# Redesigning a nanobody against bacterioferritin-associated ferredoxin

The starting design is a 125-residue nanobody modelled against a helical face of its target, bacterioferritin-associated ferredoxin from Gammaproteobacteria. All structures and outcomes here are computed rather than measured, so real binding may differ.

Target sequence: MYVCICNGVTDRDIHRALENGDRNFRQVSKSLGVASQCGSCESLAREIIEEYKLQASPQTPFYAAI

Starting design: QVQLVESGGGSVQAGGSLRLSCAASGNTSGVLLMGWFRQGPGKEREGVASILSILGSTYYTDSVKGRFTISQDNAKNTIYLQMNSLKPEDTAMYFCAGVDLSEDYDDDADRIVYWGRGTQVTVSS

Residues are numbered sequentially along each chain, not by an antibody scheme. The binder's CDR1 and CDR2 loops lie along the target helix bearing Ser43, Glu47, Glu50 and Glu51. CDR3 forms salt bridges with target Arg26, Arg46, Glu50 and Lys53, while framework residues meet Phe62 and Ile66 in the target's tail.

Each variant makes substitutions in the running best, which at first is this design.

## 1. Asp104→Tyr and Val113→Trp

Binder Asp104 pairs with target Arg46 and hydrogen-bonds to the target backbone at Phe25 and Arg26, while binder Val113 grazes target Ala65. With both replaced, the variant ranks about the same and is not kept.

Tyr104 gives up those polar bonds to rest on target Phe25, and Trp113 reaches target Phe62. The new aromatic packing may offset the loss.

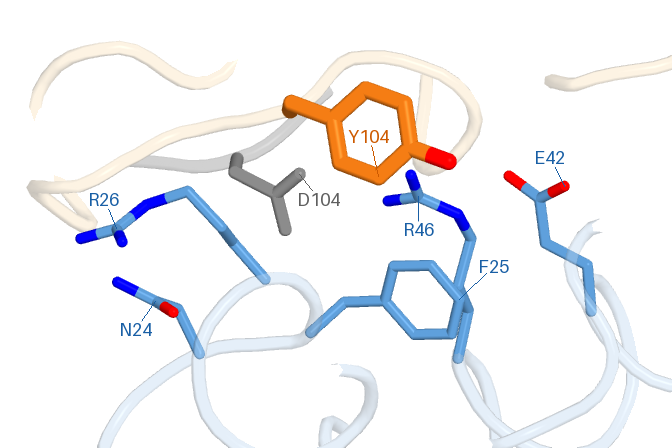
Asp104→Tyr near target Phe25, Arg26 and Arg46, with the old side chain gray, the new one orange and target residues blue. Here and below, any dashes link polar atoms that lie close in one sampled model; the description keeps to bonds found in a majority of the models.

## 2. Tyr59→Gln and Asp104→Glu

Binder Tyr59 leans on target Leu54, and Asp104 links target Arg26 and Arg46. Predicted affinity is essentially unchanged, so the starting design stays.

Gln59 still meets Leu54, and Glu104 retains the Arg46 salt bridge and the bond to Arg26's backbone. Both replacements seem to do much the same job as before.

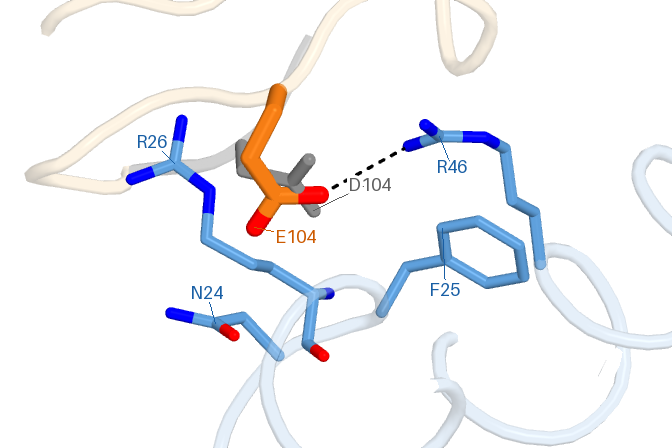
Asp104→Glu beside target Asn24, Phe25, Arg26 and Arg46.

## 3. Met34→Val and Asp106→Thr

Binder Met34 brushes target Phe62, and Asp106 forms a salt bridge with target Arg26. The variant is level by the score and is set aside.

Val34 remains peripheral, and Thr106 has no lasting target contact, suggesting that this salt bridge contributes little here.

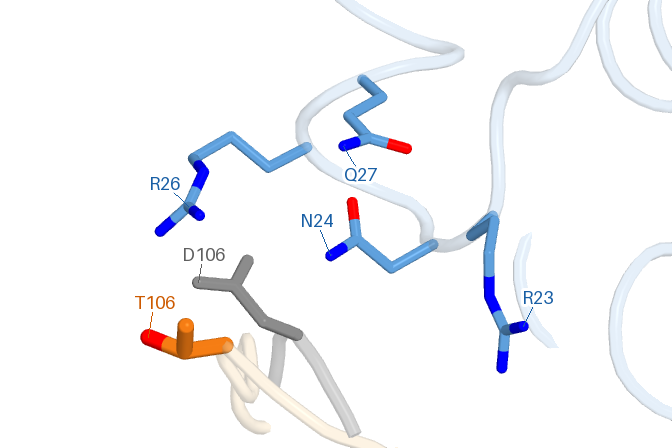
Asp106→Thr near target Arg23, Asn24 and Arg26.

## 4. Ser57→Met and Tyr105→Arg

Binder Ser57 hydrogen-bonds to target Glu51, and the backbone of Tyr105 bonds to target Asn24. The ranking hardly moves, and neither substitution is kept.

Met57 and Arg105 only skim those partners. Either the lost bonds matter little, or a new contact between binder Arg111 and target Tyr63 compensates.

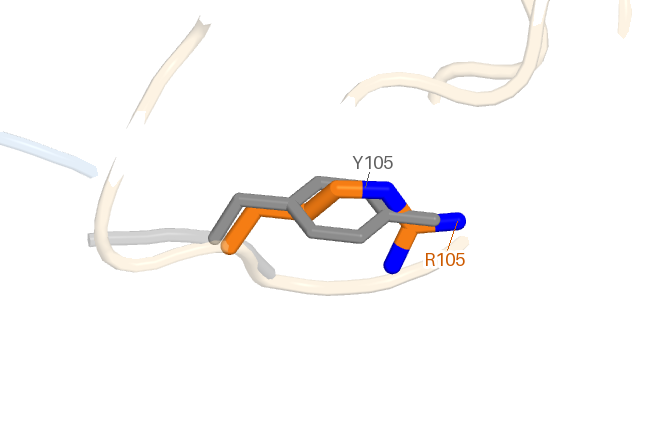
Tyr105→Arg, with no target residue near enough to be drawn.

## 5. Leu32→Gln and Asp108→Leu

Binder Leu32 lies against target Ser43 and Glu47, while Asp108 pairs with target Lys53. Predicted affinity is higher, and this variant becomes the running best.

Gln32 keeps the packing and adds hydrogen bonds to Glu47 and the Ser43 backbone. Leu108 trades its salt bridge for packing on target Lys53 and Leu54, plausible because much of a lysine side chain is hydrocarbon. Either substitution could supply the gain.

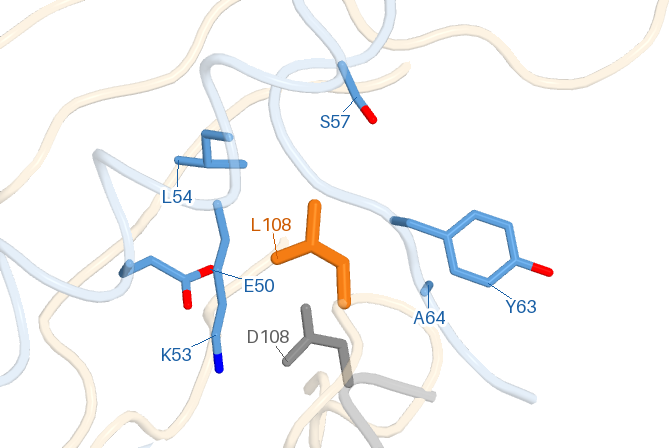
Asp108→Leu among target Glu50, Lys53 and Leu54.

## 6. Gln32→Leu and Leu108→Glu

Binder Gln32 now bonds to target Ser43 and Glu47, and Leu108 covers target Lys53 and Leu54. Replacing them gives a variant that ranks worse, so both stay.

Leu32 cannot make the side-chain hydrogen bonds, and Glu108 loses the packing while bringing a negative charge near target Glu50. Lost bonds and repulsion may both contribute.

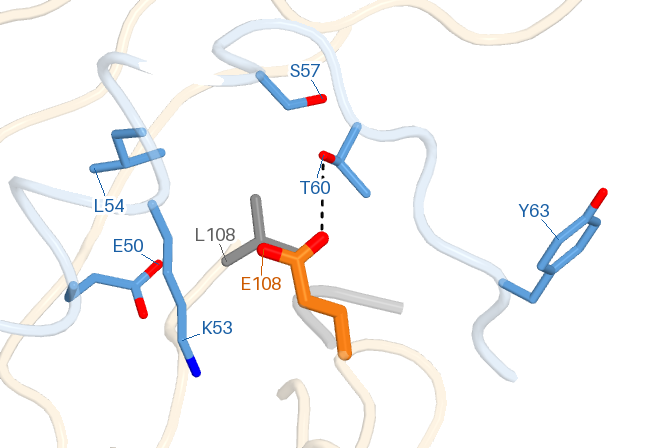
Leu108→Glu near target Glu50, Lys53 and Leu54.

## 7. Ala109→Asp and Arg111→Tyr

Binder Ala109 has no stable partner on the target, whereas Arg111 pairs with target Glu50 and touches target Tyr63. Predicted affinity is about the same, and the running best holds.

Asp109 also stays out of contact. Tyr111 rests on Glu50 and hydrogen-bonds to it, so a neutral donor can apparently stand in for the charge.

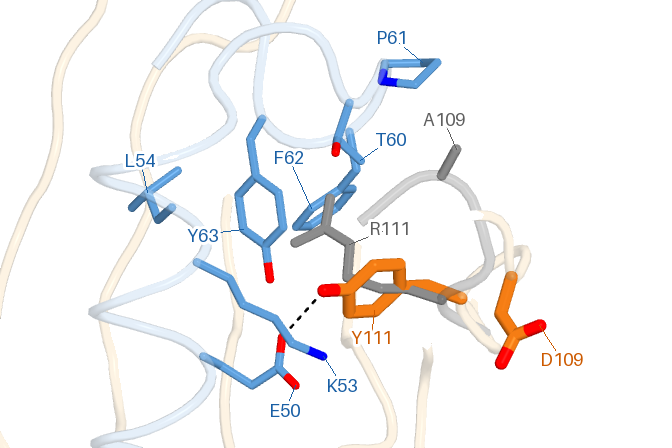
Arg111→Tyr and Ala109→Asp, with target Glu50, Lys53 and Tyr63.

## 8. Ile54→Ala and Leu101→Arg

Binder Ile54 sits on target Ser43, Leu44 and Glu47. Binder Leu101 spans target Arg46, Glu47 and Glu50, with a backbone bond to Arg46. The variant ranks far worse and is dropped.

Ala54 keeps the same partners with less bulk. Arg101 loses the leucine's contacts and bonds to target Ser43, which binder Gln32 no longer holds. Disruption around position 101 is a likely cause, though the smaller alanine may add to it.

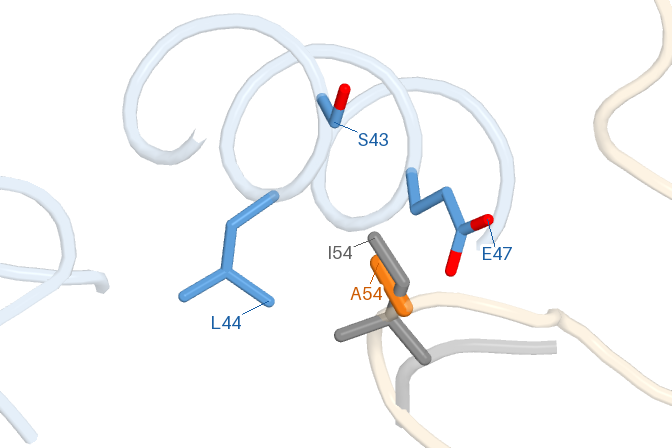
Ile54→Ala against target Ser43, Leu44 and Glu47.

## 9. Met34→Leu and Leu108→Trp

Binder Met34 lies at the edge of target Phe62, and Leu108 rests on target Lys53 and Leu54. This pair of substitutions is inferior by the score and is discarded.

Leu34 makes no consistent contact, and Trp108 merely grazes target Glu50 and Pro61. The large ring probably fits poorly where leucine sat.

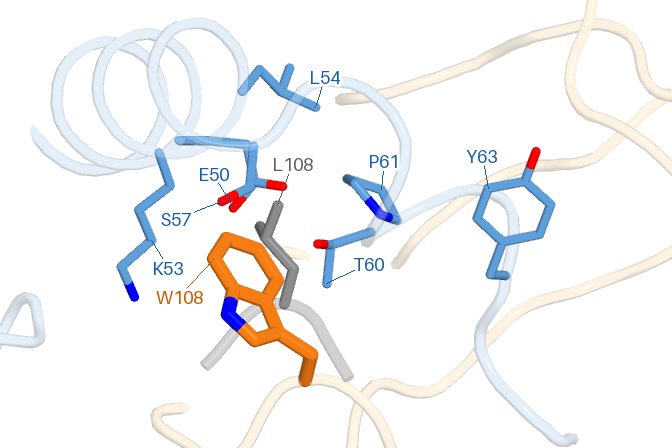
Leu108→Trp with target Glu50, Lys53, Leu54 and Pro61.

## 10. Gln32→Thr and Tyr105→Leu

Binder Gln32 engages target Ser43 and Glu47. In the running best, Tyr105 hydrogen-bonds to target Glu50 and, through its backbone, to target Lys53. Predicted affinity is lower, so neither substitution is adopted.

Thr32 holds Glu47 but appears too short for Ser43, while Leu105 loses the tyrosine's bonds. Binder Asp104 also loses its salt bridge to target Arg26, so the cost may be spread across several sites.

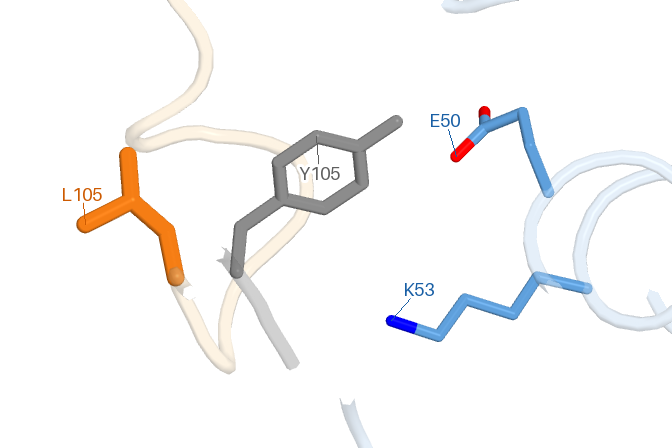
Tyr105→Leu beside target Glu50 and Lys53.

## 11. Tyr59→His and Leu101→Val

Binder Tyr59 currently hydrogen-bonds to target Glu51, and Leu101 lies across target Arg46, Glu47 and Glu50. The variant ranks worse and is left behind.

His59 scarcely reaches Glu51. Val101 keeps the backbone bond to Arg46 but packs only against Glu50. Both replacements are shorter, so lost reach is a reasonable explanation.

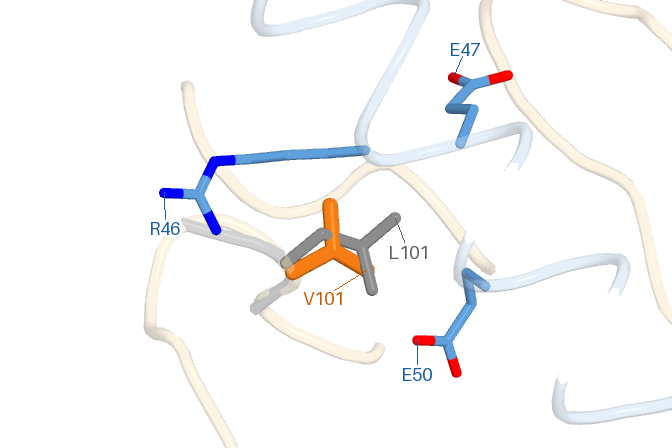
Leu101→Val against target Arg46, Glu47 and Glu50.

## 12. Leu52→Val and Asp106→Pro

Binder Leu52 contacts target Glu47 and Glu51, while Asp106 now touches target Arg23 and bonds to target Asn24. By the score this variant is inferior, and the running best stands.

Val52 retains its partners, but Pro106 falls out of contact and binder Leu108 slips off target Leu54. Proline's restricted backbone may distort CDR3.

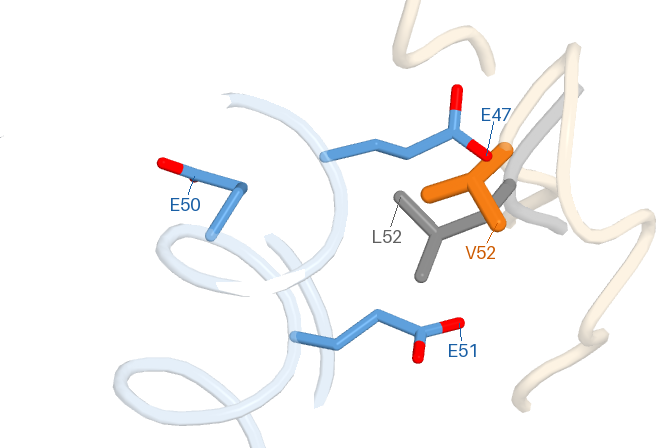
Leu52→Val near target Glu47, Glu50 and Glu51.

## 13. Tyr105→Ala and Arg111→Asn

Both binder residues hold target Glu50, Tyr105 by a hydrogen bond and Arg111 by a salt bridge. Predicted affinity comes out lower, and the originals remain.

Ala105 keeps only its backbone bond to target Lys53, and Asn111 hardly meets Glu50. Variant 7 tolerated the loss of arginine when tyrosine bonded to Glu50, which suggests that this carboxylate needs a partner.

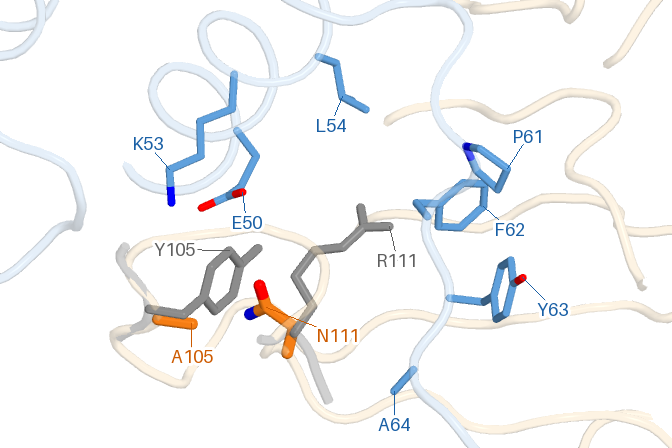
Tyr105→Ala and Arg111→Asn around target Glu50, Lys53 and Tyr63.

## 14. Ser57→Arg and Glu103→Tyr

Binder Ser57 hydrogen-bonds to target Glu51, and Glu103 has only a glancing contact with target Arg46. The variant ranks better and takes over as the running best.

Arg57 lies against Glu51 and forms a salt bridge, which the neutral methionine of variant 4 could not. Tyr103 bonds to Arg46 through its backbone. The charge pair is an appealing explanation, but its effect is not isolated.

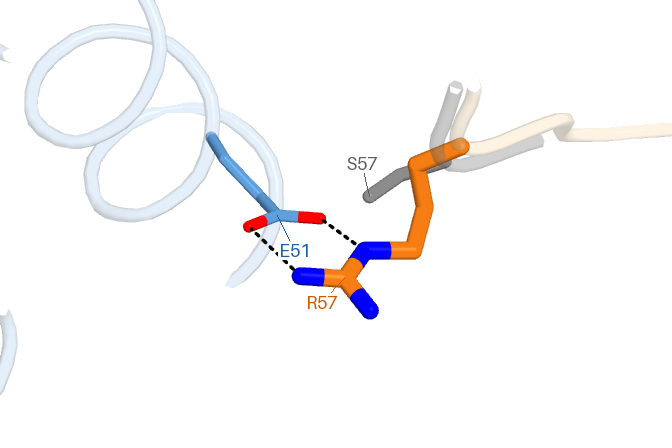
Ser57→Arg next to target Glu51.

## 15. Gly35→Val and Ser50→Gly

Binder Gly35 just reaches target Phe62, and Ser50 rests against the same ring. The result is superior by the score, and both substitutions are carried forward.

Val35 and Gly50 touch the target's tail only lightly, so their own contacts do not explain the gain. Moving bulk between them may let CDR2 settle differently: binder Leu55 gains packing on target Ile48 and Glu51, and binder Tyr59 on target Leu54.

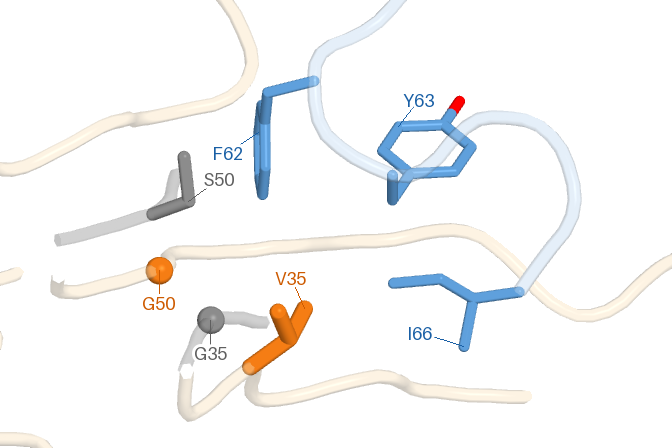
Ser50→Gly and Gly35→Val with target Phe62, Tyr63 and Ile66.

## 16. Tyr103→His and Asp104→Tyr

Binder Tyr103 now only brushes target Arg46, whereas Asp104 forms salt bridges with target Arg26 and Arg46. Predicted affinity is much lower, and the variant is dropped.

His103 stays marginal. Tyr104 simply leans on Arg26, and binder Tyr105 loses its bonds to target Glu50 and Lys53. Asp104→Tyr was tolerated in variant 1, so perhaps Trp113 compensated there, or the loop now depends more on the aspartate. His103 may also contribute.

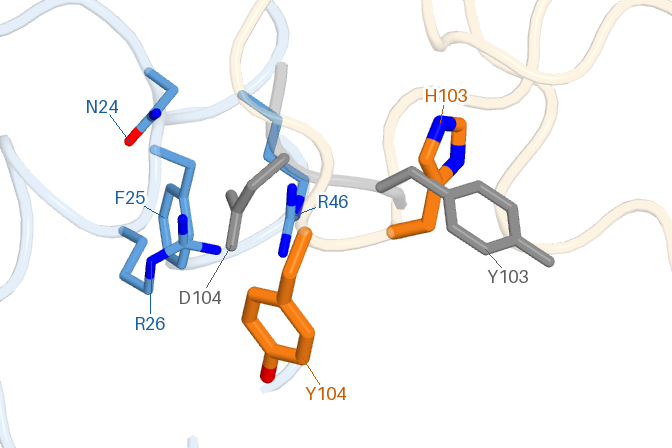
Asp104→Tyr and Tyr103→His near target Asn24, Arg26 and Arg46.

## 17. Arg57→Tyr and Ser102→Ile

Binder Arg57 pairs with target Glu51, and Ser102 lightly touches target Arg46. This variant ranks far worse, leaving the running best in place.

Tyr57 lies against target Glu51 and Gln55 without a salt bridge, and Ile102 makes a backbone bond to Arg46. The lost charge may matter, but earlier designs managed with neutral residues at 57. Binder Asp106 and Arg111 also lose hydrogen bonds, so isoleucine may unsettle CDR3.

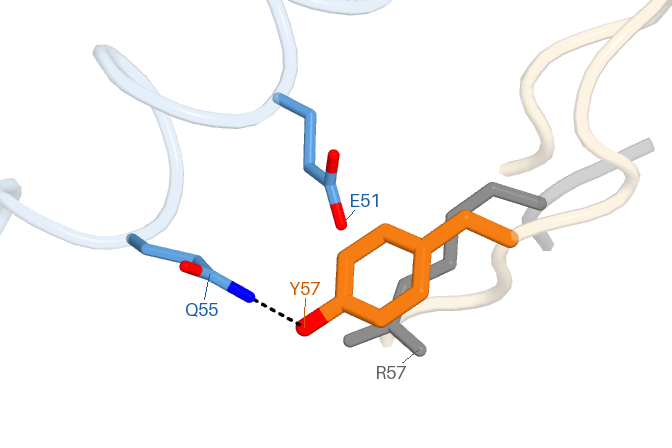
Arg57→Tyr beside target Glu51 and Gln55.

## The resulting design

The overall best is variant 15, which carries Leu32→Gln, Gly35→Val, Ser50→Gly, Ser57→Arg, Glu103→Tyr and Asp108→Leu. It ranks far better than the starting design, and its interface is predicted with moderate confidence.

Final sequence: QVQLVESGGGSVQAGGSLRLSCAASGNTSGVQLMVWFRQGPGKEREGVAGILSILGRTYYTDSVKGRFTISQDNAKNTIYLQMNSLKPEDTAMYFCAGVDLSYDYDDLADRIVYWGRGTQVTVSS

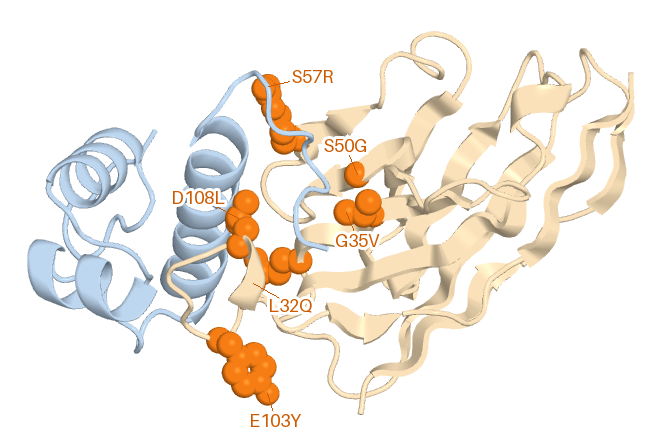
The final complex, with the target pale blue, the binder pale orange and the side chains that differ from the start as orange spheres.

## What this target wants from a binder

The predictions favor a binder that both covers the target's helix and supplies partners for its glutamates. That means glutamine at binder position 32 for target Ser43 and Glu47, arginine at 57 for target Glu51, and long hydrogen-bond donors at 105 and 111 for target Glu50. The target's basic patch at Arg26 and Arg46 appears to suit an acidic residue at 104.

For packing, the favored design uses medium-sized aliphatic side chains: Leu52, Ile54, Leu55, Leu101 and Leu108. Its framework Phe37 and Trp115 meet target Ile66, and its Val35 and Gly50 are favored as a pair, possibly for indirect reasons.

The predictions argue against arginine or valine at binder position 101, glutamate or tryptophan at 108, proline at 106, and shortening 105 and 111 together. In the refined interface, variants with tyrosine at 57 or 104 fare especially poorly. Because substitutions always came in pairs, each single-position preference remains an inference.